How do you bind a largely helical surface on which greasy side chains sit right beside charged ones? Leucines and alanines offer something to bury, but histidine, arginine and acidic residues lie among them, and polar groups that lose their water generally need new partners. That is the problem posed by this site on a DUF982 domain-containing protein from the Rhizobium/Agrobacterium group.

Here is the target: MTTSELKVAVRPLHVEIDGVGRYRQVFSVDDLAALLLGGGWPQSAKADPAFHRALATSLDAMELYIDPETAREAFVRAAHAAGMHVLPDDMAEMRKAG

Our binder is a nanobody, which starts as: EVQLQESGGGLVQAGGSLRLSCAASGRTSSIITMGWFRQAPGKEREFVAEIIWRYGITYYADSVKGRFTISRDNAKNTVYLQMNSLKPEDTAVYYCAAQGISGGSGAYWGQGTQVTVSS

The predicted pose of the binder on its target:
């Protein structure tokens, strides 16, 4: 059994990374790290401290050094700094703006 | 609490080099990133470089890529910024910054060190 089969779960989210109104589902801290490191994350956003903290905490959570919820919170902040919405986290605010 | 102390700033001619240091003290085990920001007169503070402490992963602003190198010394809880091929546009107060695990009300900041690049 490989470590990929024992991924560290995170409280699920959908992040608007595939274009306006197009969301990708995340189930694990491994998914968080993959999105942060992947080609879909805006290059300009990689200069933001929120991005650096999100990557650091995602990696730490994969190694079981910290609670996955800490990585999730950091990821949401990084997504917001990059101009992406996160569901369900943003649902109430999106309805108010709409 | 974490305290950050910068050093190594000064006056240098264009094309020259400087090495900044930032030593962290206090509750340093909570630090997950360290890096550098700068602020020129009349401008907003801008990102320069950051290192993810445990993994050594580095990020740079486009304006400094290829000229600046961030590095760390784990034993001394110190981060360095090697600045080469300096330009007058690099003139600014350089601030060391560190982020902790909790992320609450923001990063820890040093008091800044002046870098002045004359033409």
């Amino acid at each position: 059994m490989t470590t990929s089969e024992l991924k560290v779960a995170v409280r699920p989210l959908h992040v608007e990374i595939d274009g306006v109104g197009r969301y990708r589902q995340v189930f694990s801290v491994d998914d968080l790290a993959a999105l942060l490191l992947g080609g879909g994350w805006p290059q300009s956003a990689k200069a933001d401290p929120a991005f650096h903290r999100a990557l650091a905490t995602s990696l730490d959570a994969m190694e079981l050094y910290i609670d996955p919820e800490t990585a999730r919170e950091a990821f949401v902040r990084a997504a917001h700094a990059a101009g992406m919405h996160v569901l369900p986290d943003d649902m109430a605010e999106m309805r108010k703006a709409g | 609490e974490v305290q950050l102390q910068e050093s190594g700033g000064g006056l240098v001619q264009a094309g020259g080099s400087l090495r900044l240091s930032c030593a962290a003290s206090g509750r340093t085990s909570s630090i997950i990133t360290m890096g550098w920001f700068r602020q020129a007169p009349g401008k907003e503070r801008e990102f320069v470089a950051e290192i993810i402490w445990r993994y050594g992963i580095t990020y740079y602003a486009d304006s400094v890529k290829g000229r600046f190198t961030i590095s760390r010394d784990n034993a001394k809880n110190t981060v360095y910024l090697q600045m080469n091929s300096l330009k007058p546009e690099d003139t600014a107060v350089y601030y060391c910054a560190a982020q902790g695990i909790s992320g609450g009300s923001g990063a820890y900041w040093g008091q800044g060190t002046q870098v002045t690049v004359s033409s």

Numbering runs sequentially along each chain, with no antibody scheme. Every structure here is predicted, and every verdict on binding is computed from those structures, not measured.

At the outset, the binder's three CDR loops and several framework residues meet the target mainly between its Ala47 and Tyr65. Replacements are always in the binder, and each variant is compared with the baseline, the best design so far.

We begin with Gln99Leu in CDR3, which is predicted to be very harmful. The glutamine rests against target Pro49 and Arg53 and hydrogen-bonds to the backbone of that proline. Leucine is similar in size, but its side chain cannot make the bond, which may be why the binder no longer settles into a reliable pose.

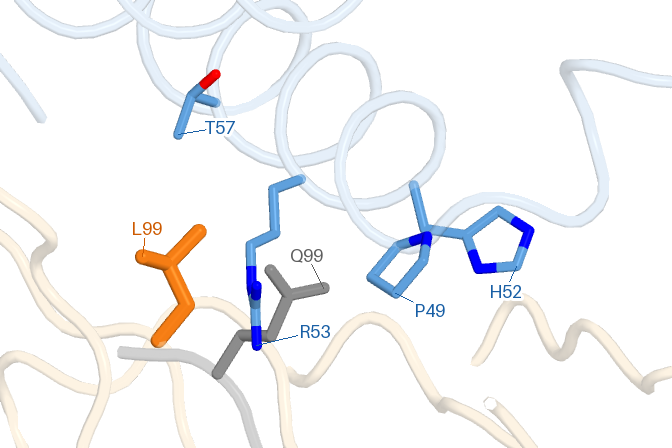
Gln99Leu, with the old side chain gray, the new one orange, and target Pro49, His52, Arg53 and Thr57 blue. Only one of the repeated predictions is pictured each time, with dashes for its possible hydrogen bonds; the text counts only contacts that most of the models share.

Next door, Gly100Ala is predicted to be harmless, with no clear gain. The glycine only grazes target Arg53, whereas the alanine makes a backbone hydrogen bond to it. Binder Ser102 loses its own bond to that arginine, so this looks like an even trade, and we keep the baseline.

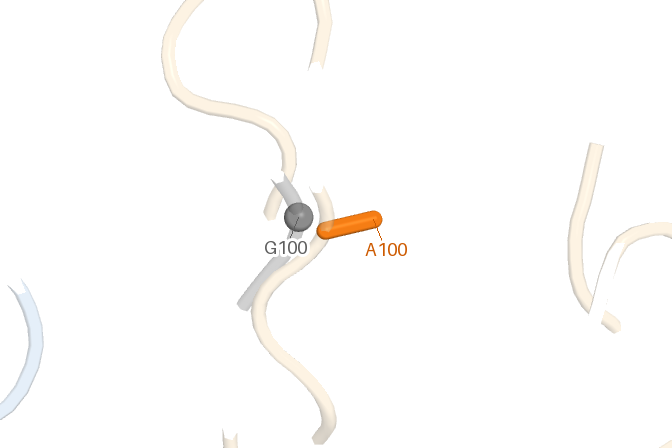
Gly100Ala, with no target residue near enough to draw.

Now pair Tyr55Gly in CDR2 with Gln99Leu, and the modelled interface deteriorates sharply. The tyrosine lies against target Leu59 and hydrogen-bonds to its backbone and to target Asp60; the variant cannot be placed with confidence. Since Gln99Leu does that alone, we learn little about the glycine.

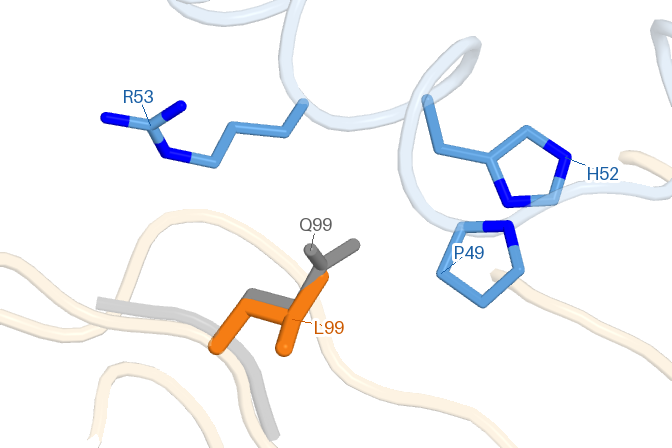
Gln99Leu near target Pro49, His52 and Arg53, with the variant laid onto the earlier pose.

With Ser105Asp and Ala107Gln, both in CDR3, the modelled interface improves. Neither original residue touches the target steadily, and nor does the new aspartate. The glutamine just brushes target Pro49, while binder Ser102 loses its backbone bond to target Arg53. These contacts don't explain the gain, and we can't credit either replacement alone. Both enter the baseline.

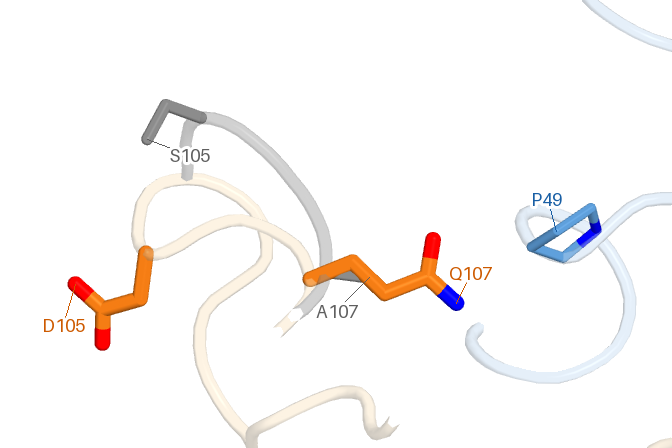
Ser105Asp and Ala107Gln, shown with target Pro49.

What about Ile52Glu in CDR2? It is predicted to be severely harmful. The isoleucine sits on target Leu55 and Ala56, and with glutamate no dependable pose emerges. Pressing a carboxylate onto that nonpolar patch probably strips its water without offering much in return.

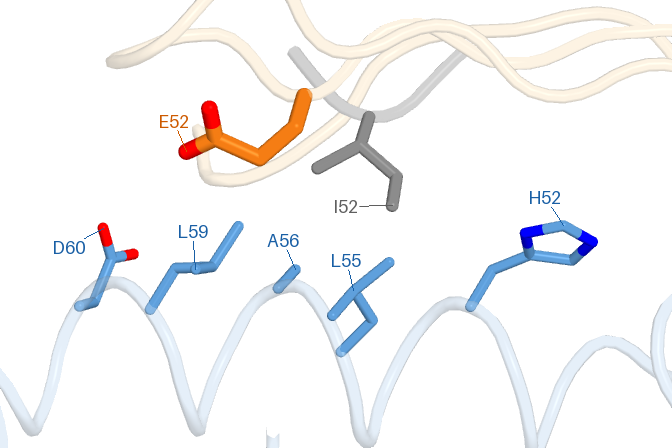
Ile52Glu beside target His52, Leu55, Ala56, Leu59 and Asp60.

Combining Tyr59Asn in the framework with Gly103Glu in CDR3 makes the modelled interface deteriorate badly. The tyrosine spreads across target Lys46, Phe51, His52 and Leu55, while the glycine scarcely reaches target Arg53. The variant has no trustworthy placement. Losing the ring is a plausible cause, but so is adding bulk and charge to the loop.

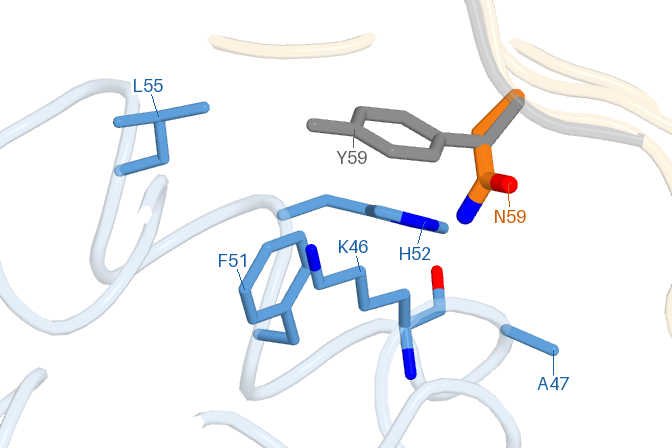
Tyr59Asn, overlaid on the earlier pose, among target Lys46, Ala47, Phe51, His52 and Leu55.

Over in CDR1, Thr33Arg is predicted to be very harmful. Threonine fits against target His52, and with arginine the docking becomes uncertain. A long, positive side chain may simply find no room there.

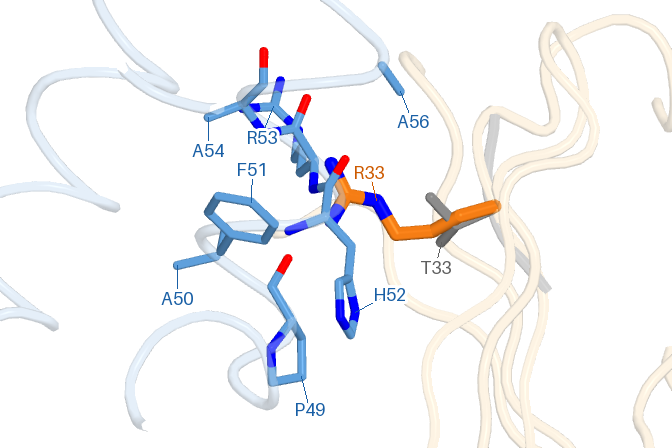
Thr33Arg, superimposed on the earlier pose, with target residues including Pro49, His52 and Arg53.

Ile57Pro, in CDR2, causes the modelled interface to deteriorate greatly. The isoleucine makes only glancing contact with target Leu55 and Leu59, yet proline leaves no convincing pose. Proline restricts the backbone and removes an amide hydrogen, so it may distort the loop.

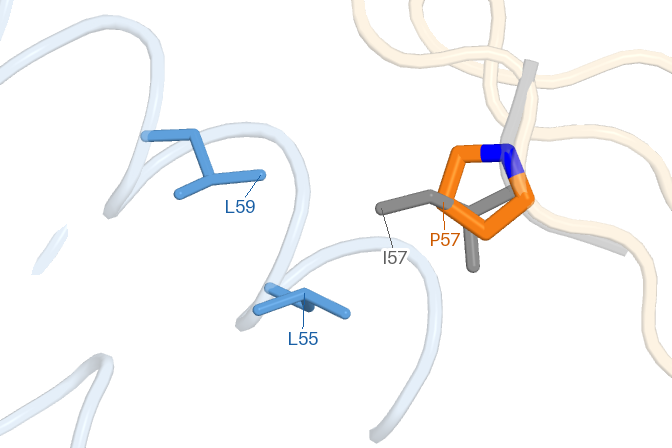
Ile57Pro, placed on the earlier pose, beside target Leu55 and Leu59.

In the same loop, Tyr55His is predicted to be helpful. Histidine gives up the tyrosine's hydrogen bonds to target Leu59 and Asp60, but packs against both and forms a hydrogen bond to target Glu63. A compact ring that can donate such bonds plausibly suits this acidic corner. Elsewhere, binder Asp105 gains a salt bridge to target Arg77, binder Ile52 trades target Leu55 for His52, and binder Ile32 leaves target Arg53. His55 joins the baseline.

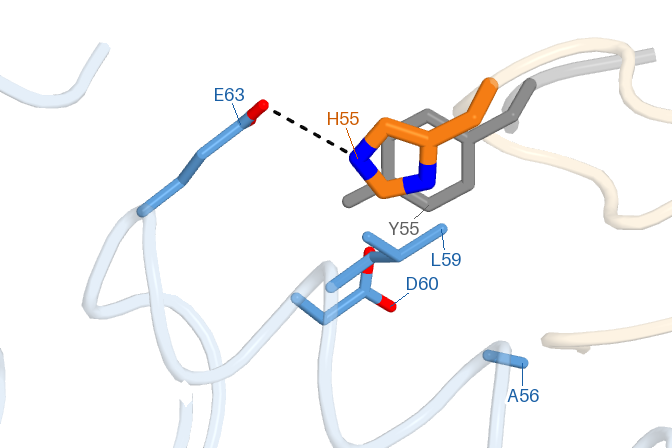
Tyr55His with target Ala56, Leu59, Asp60 and Glu63.

Back in CDR1, Thr33Asp is predicted to be strongly harmful. The threonine's contact with target His52 gives way to an unreliable pose. Since both charges fare badly here, the position seems to prefer something small and neutral.

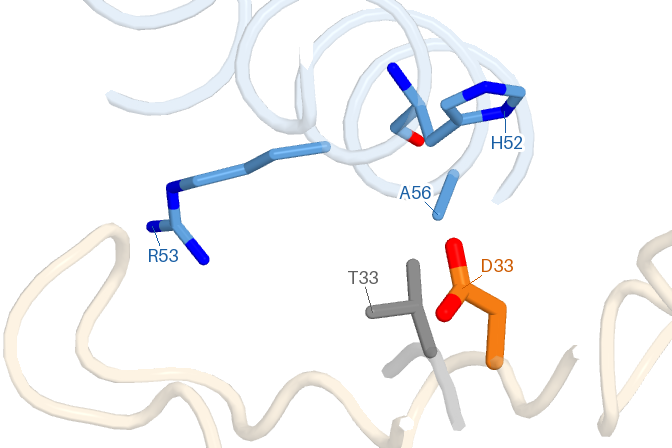
Thr33Asp near target His52, Arg53 and Ala56.

With Arg54Ile in CDR2, the modelled interface deteriorates steeply. The arginine forms a salt bridge with target Asp60 and leans on target Tyr65. Isoleucine has neither the charge nor the reach, a likely reason why no credible complex results.

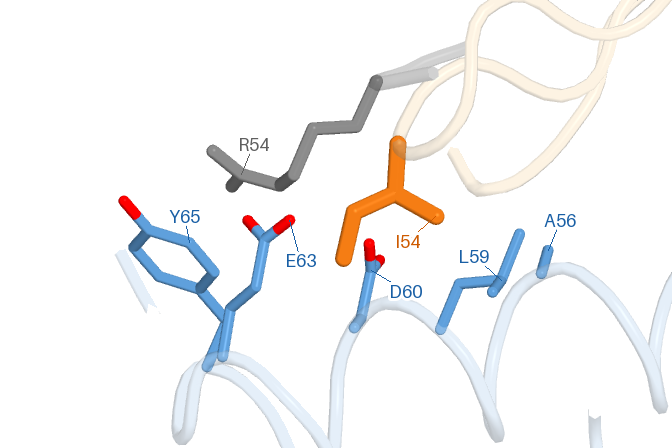
Arg54Ile, overlaid on the earlier pose, with target residues including Asp60, Glu63 and Tyr65.

The framework replacement Glu50Gly is predicted to be harmful, though less drastically. Glutamate packs against target His52, while glycine makes no lasting contact. Binder Ile52 also shifts from that histidine to target Leu55, and binder His55 loses its bond to target Glu63. The glutamate may therefore help to seat the neighboring loop.

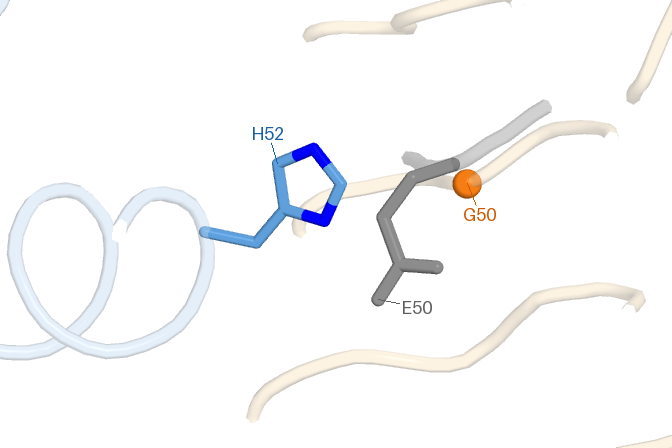
Glu50Gly beside target His52.

Take Arg54Gly in CDR2 together with Ile101Leu in CDR3, and the modelled interface deteriorates severely. In the baseline, the isoleucine touches target Ile66 and bonds through its backbone to target Arg53; the variant has no secure pose. Losing the binder arginine's bridge to target Asp60 could be enough, judging by Arg54Ile, so leucine's own effect stays unknown.

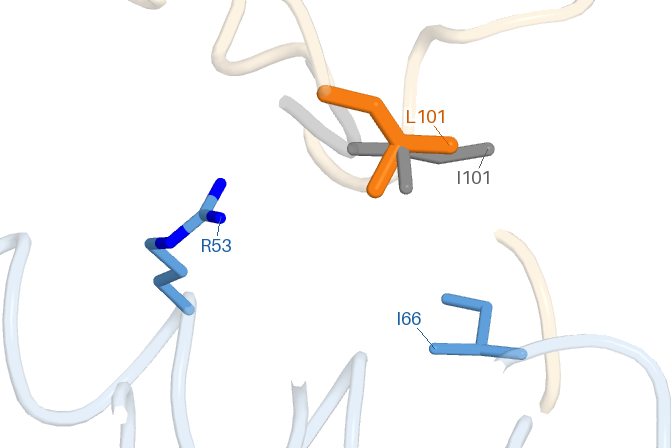
Ile101Leu, laid onto the earlier pose, with target Arg53 and Ile66.

Ile101Val on its own leaves the modelled interface essentially unchanged. Valine keeps the backbone bond to target Arg53 but loses target Ile66, and the bridge from binder Asp105 to target Arg77 also goes. Neither lost contact appears essential. The baseline keeps its isoleucine.

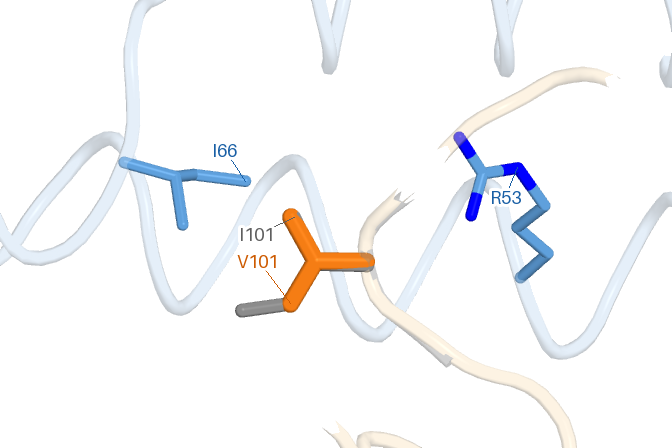
Ile101Val with target Arg53 and Ile66.

His55Tyr with Asp105Gln is predicted to be harmful. Tyrosine recovers its hydrogen bonds to target Leu59 and Asp60 but forfeits the one to target Glu63, and glutamine loses the aspartate's hold on target Arg77. That agrees with the earlier preference for histidine, although this pair doesn't separate the two effects.

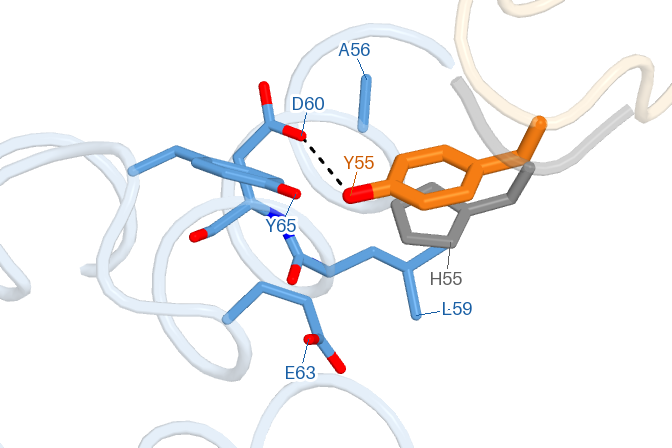
His55Tyr among target Ala56, Leu59, Asp60, Glu63 and Tyr65.

Ile57Val removes just one carbon, and the modelled interface deteriorates. Valine still skims target Leu55 but no longer reaches target Leu59, while binder His55 switches its hydrogen bond from target Glu63 to Asp60. The penalty is milder than with proline, but it suggests that even a lightly touching isoleucine helps position CDR2.

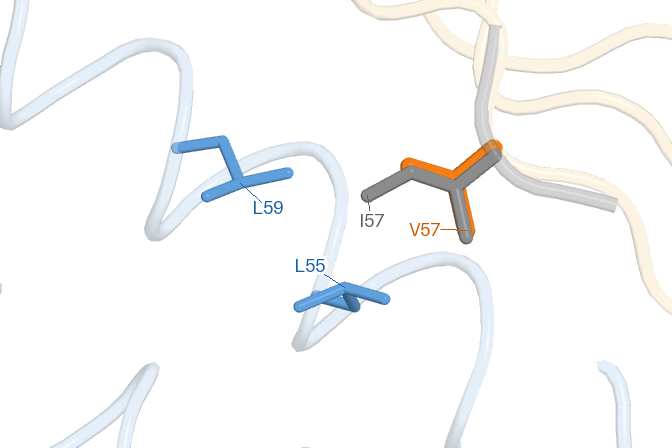
Ile57Val beside target Leu55 and Leu59.

Gly100Ala now returns on the current baseline, where it is predicted to be helpful. Glycine and alanine both make a backbone bond to target Arg53 here, so the gain may come from their surroundings. Binder Ile32 now packs on that arginine and binder Gln99 hydrogen-bonds to it, although Gln99 stops packing on target Pro49 and binder Asp105 loses target Arg77. Perhaps the less flexible alanine steadies the loop. We keep it, and note that a replacement's value can depend on the rest of the sequence.

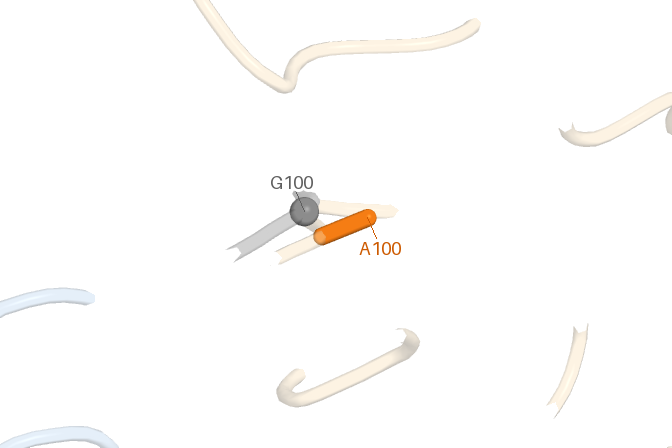
Gly100Ala, with no target residue within drawing distance.

The best design overall thus carries Tyr55His, Gly100Ala, Ser105Asp and Ala107Gln. Its modelled interface is confidently predicted and greatly improved over the start.

Its sequence is: EVQLQESGGGLVQAGGSLRLSCAASGRTSSIITMGWFRQAPGKEREFVAEIIWRHGITYYADSVKGRFTISRDNAKNTVYLQMNSLKPEDTAVYYCAAQAISGGDGQYWGQGTQVTVSS

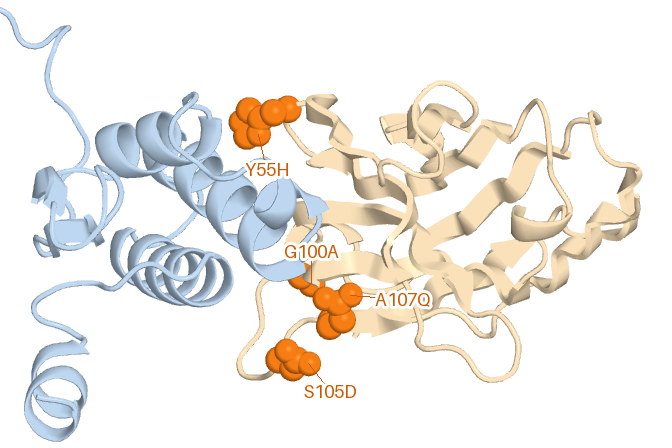
The whole final complex, with the target pale blue, the binder pale orange, and side chains that differ from the start as orange spheres.

So what does this target want? Around target His52, the predictions favor a small, neutral Thr33 on the binder, with Glu50 and the aromatic Phe47 and Tyr59 packed alongside. Target Leu55 and Ala56 are best met by hydrophobic Ile52, supported by a full-length Ile57. For the acidic end, they favor binder Arg54 against target Asp60 and binder His55 reaching target Glu63. Target Pro49 and Arg53 call for hydrogen-bond partners, supplied by the side chain of binder Gln99 and the backbone of Ala100.

Binder position 101 tolerates valine, and Asp105 and Gln107 help as a pair for reasons the contacts leave open. What the predictions discourage on the binder is charge at 33 or 52, a hydrophobic substitute at 54 or 99, glycine at 50, and proline or a shorter side chain at 57.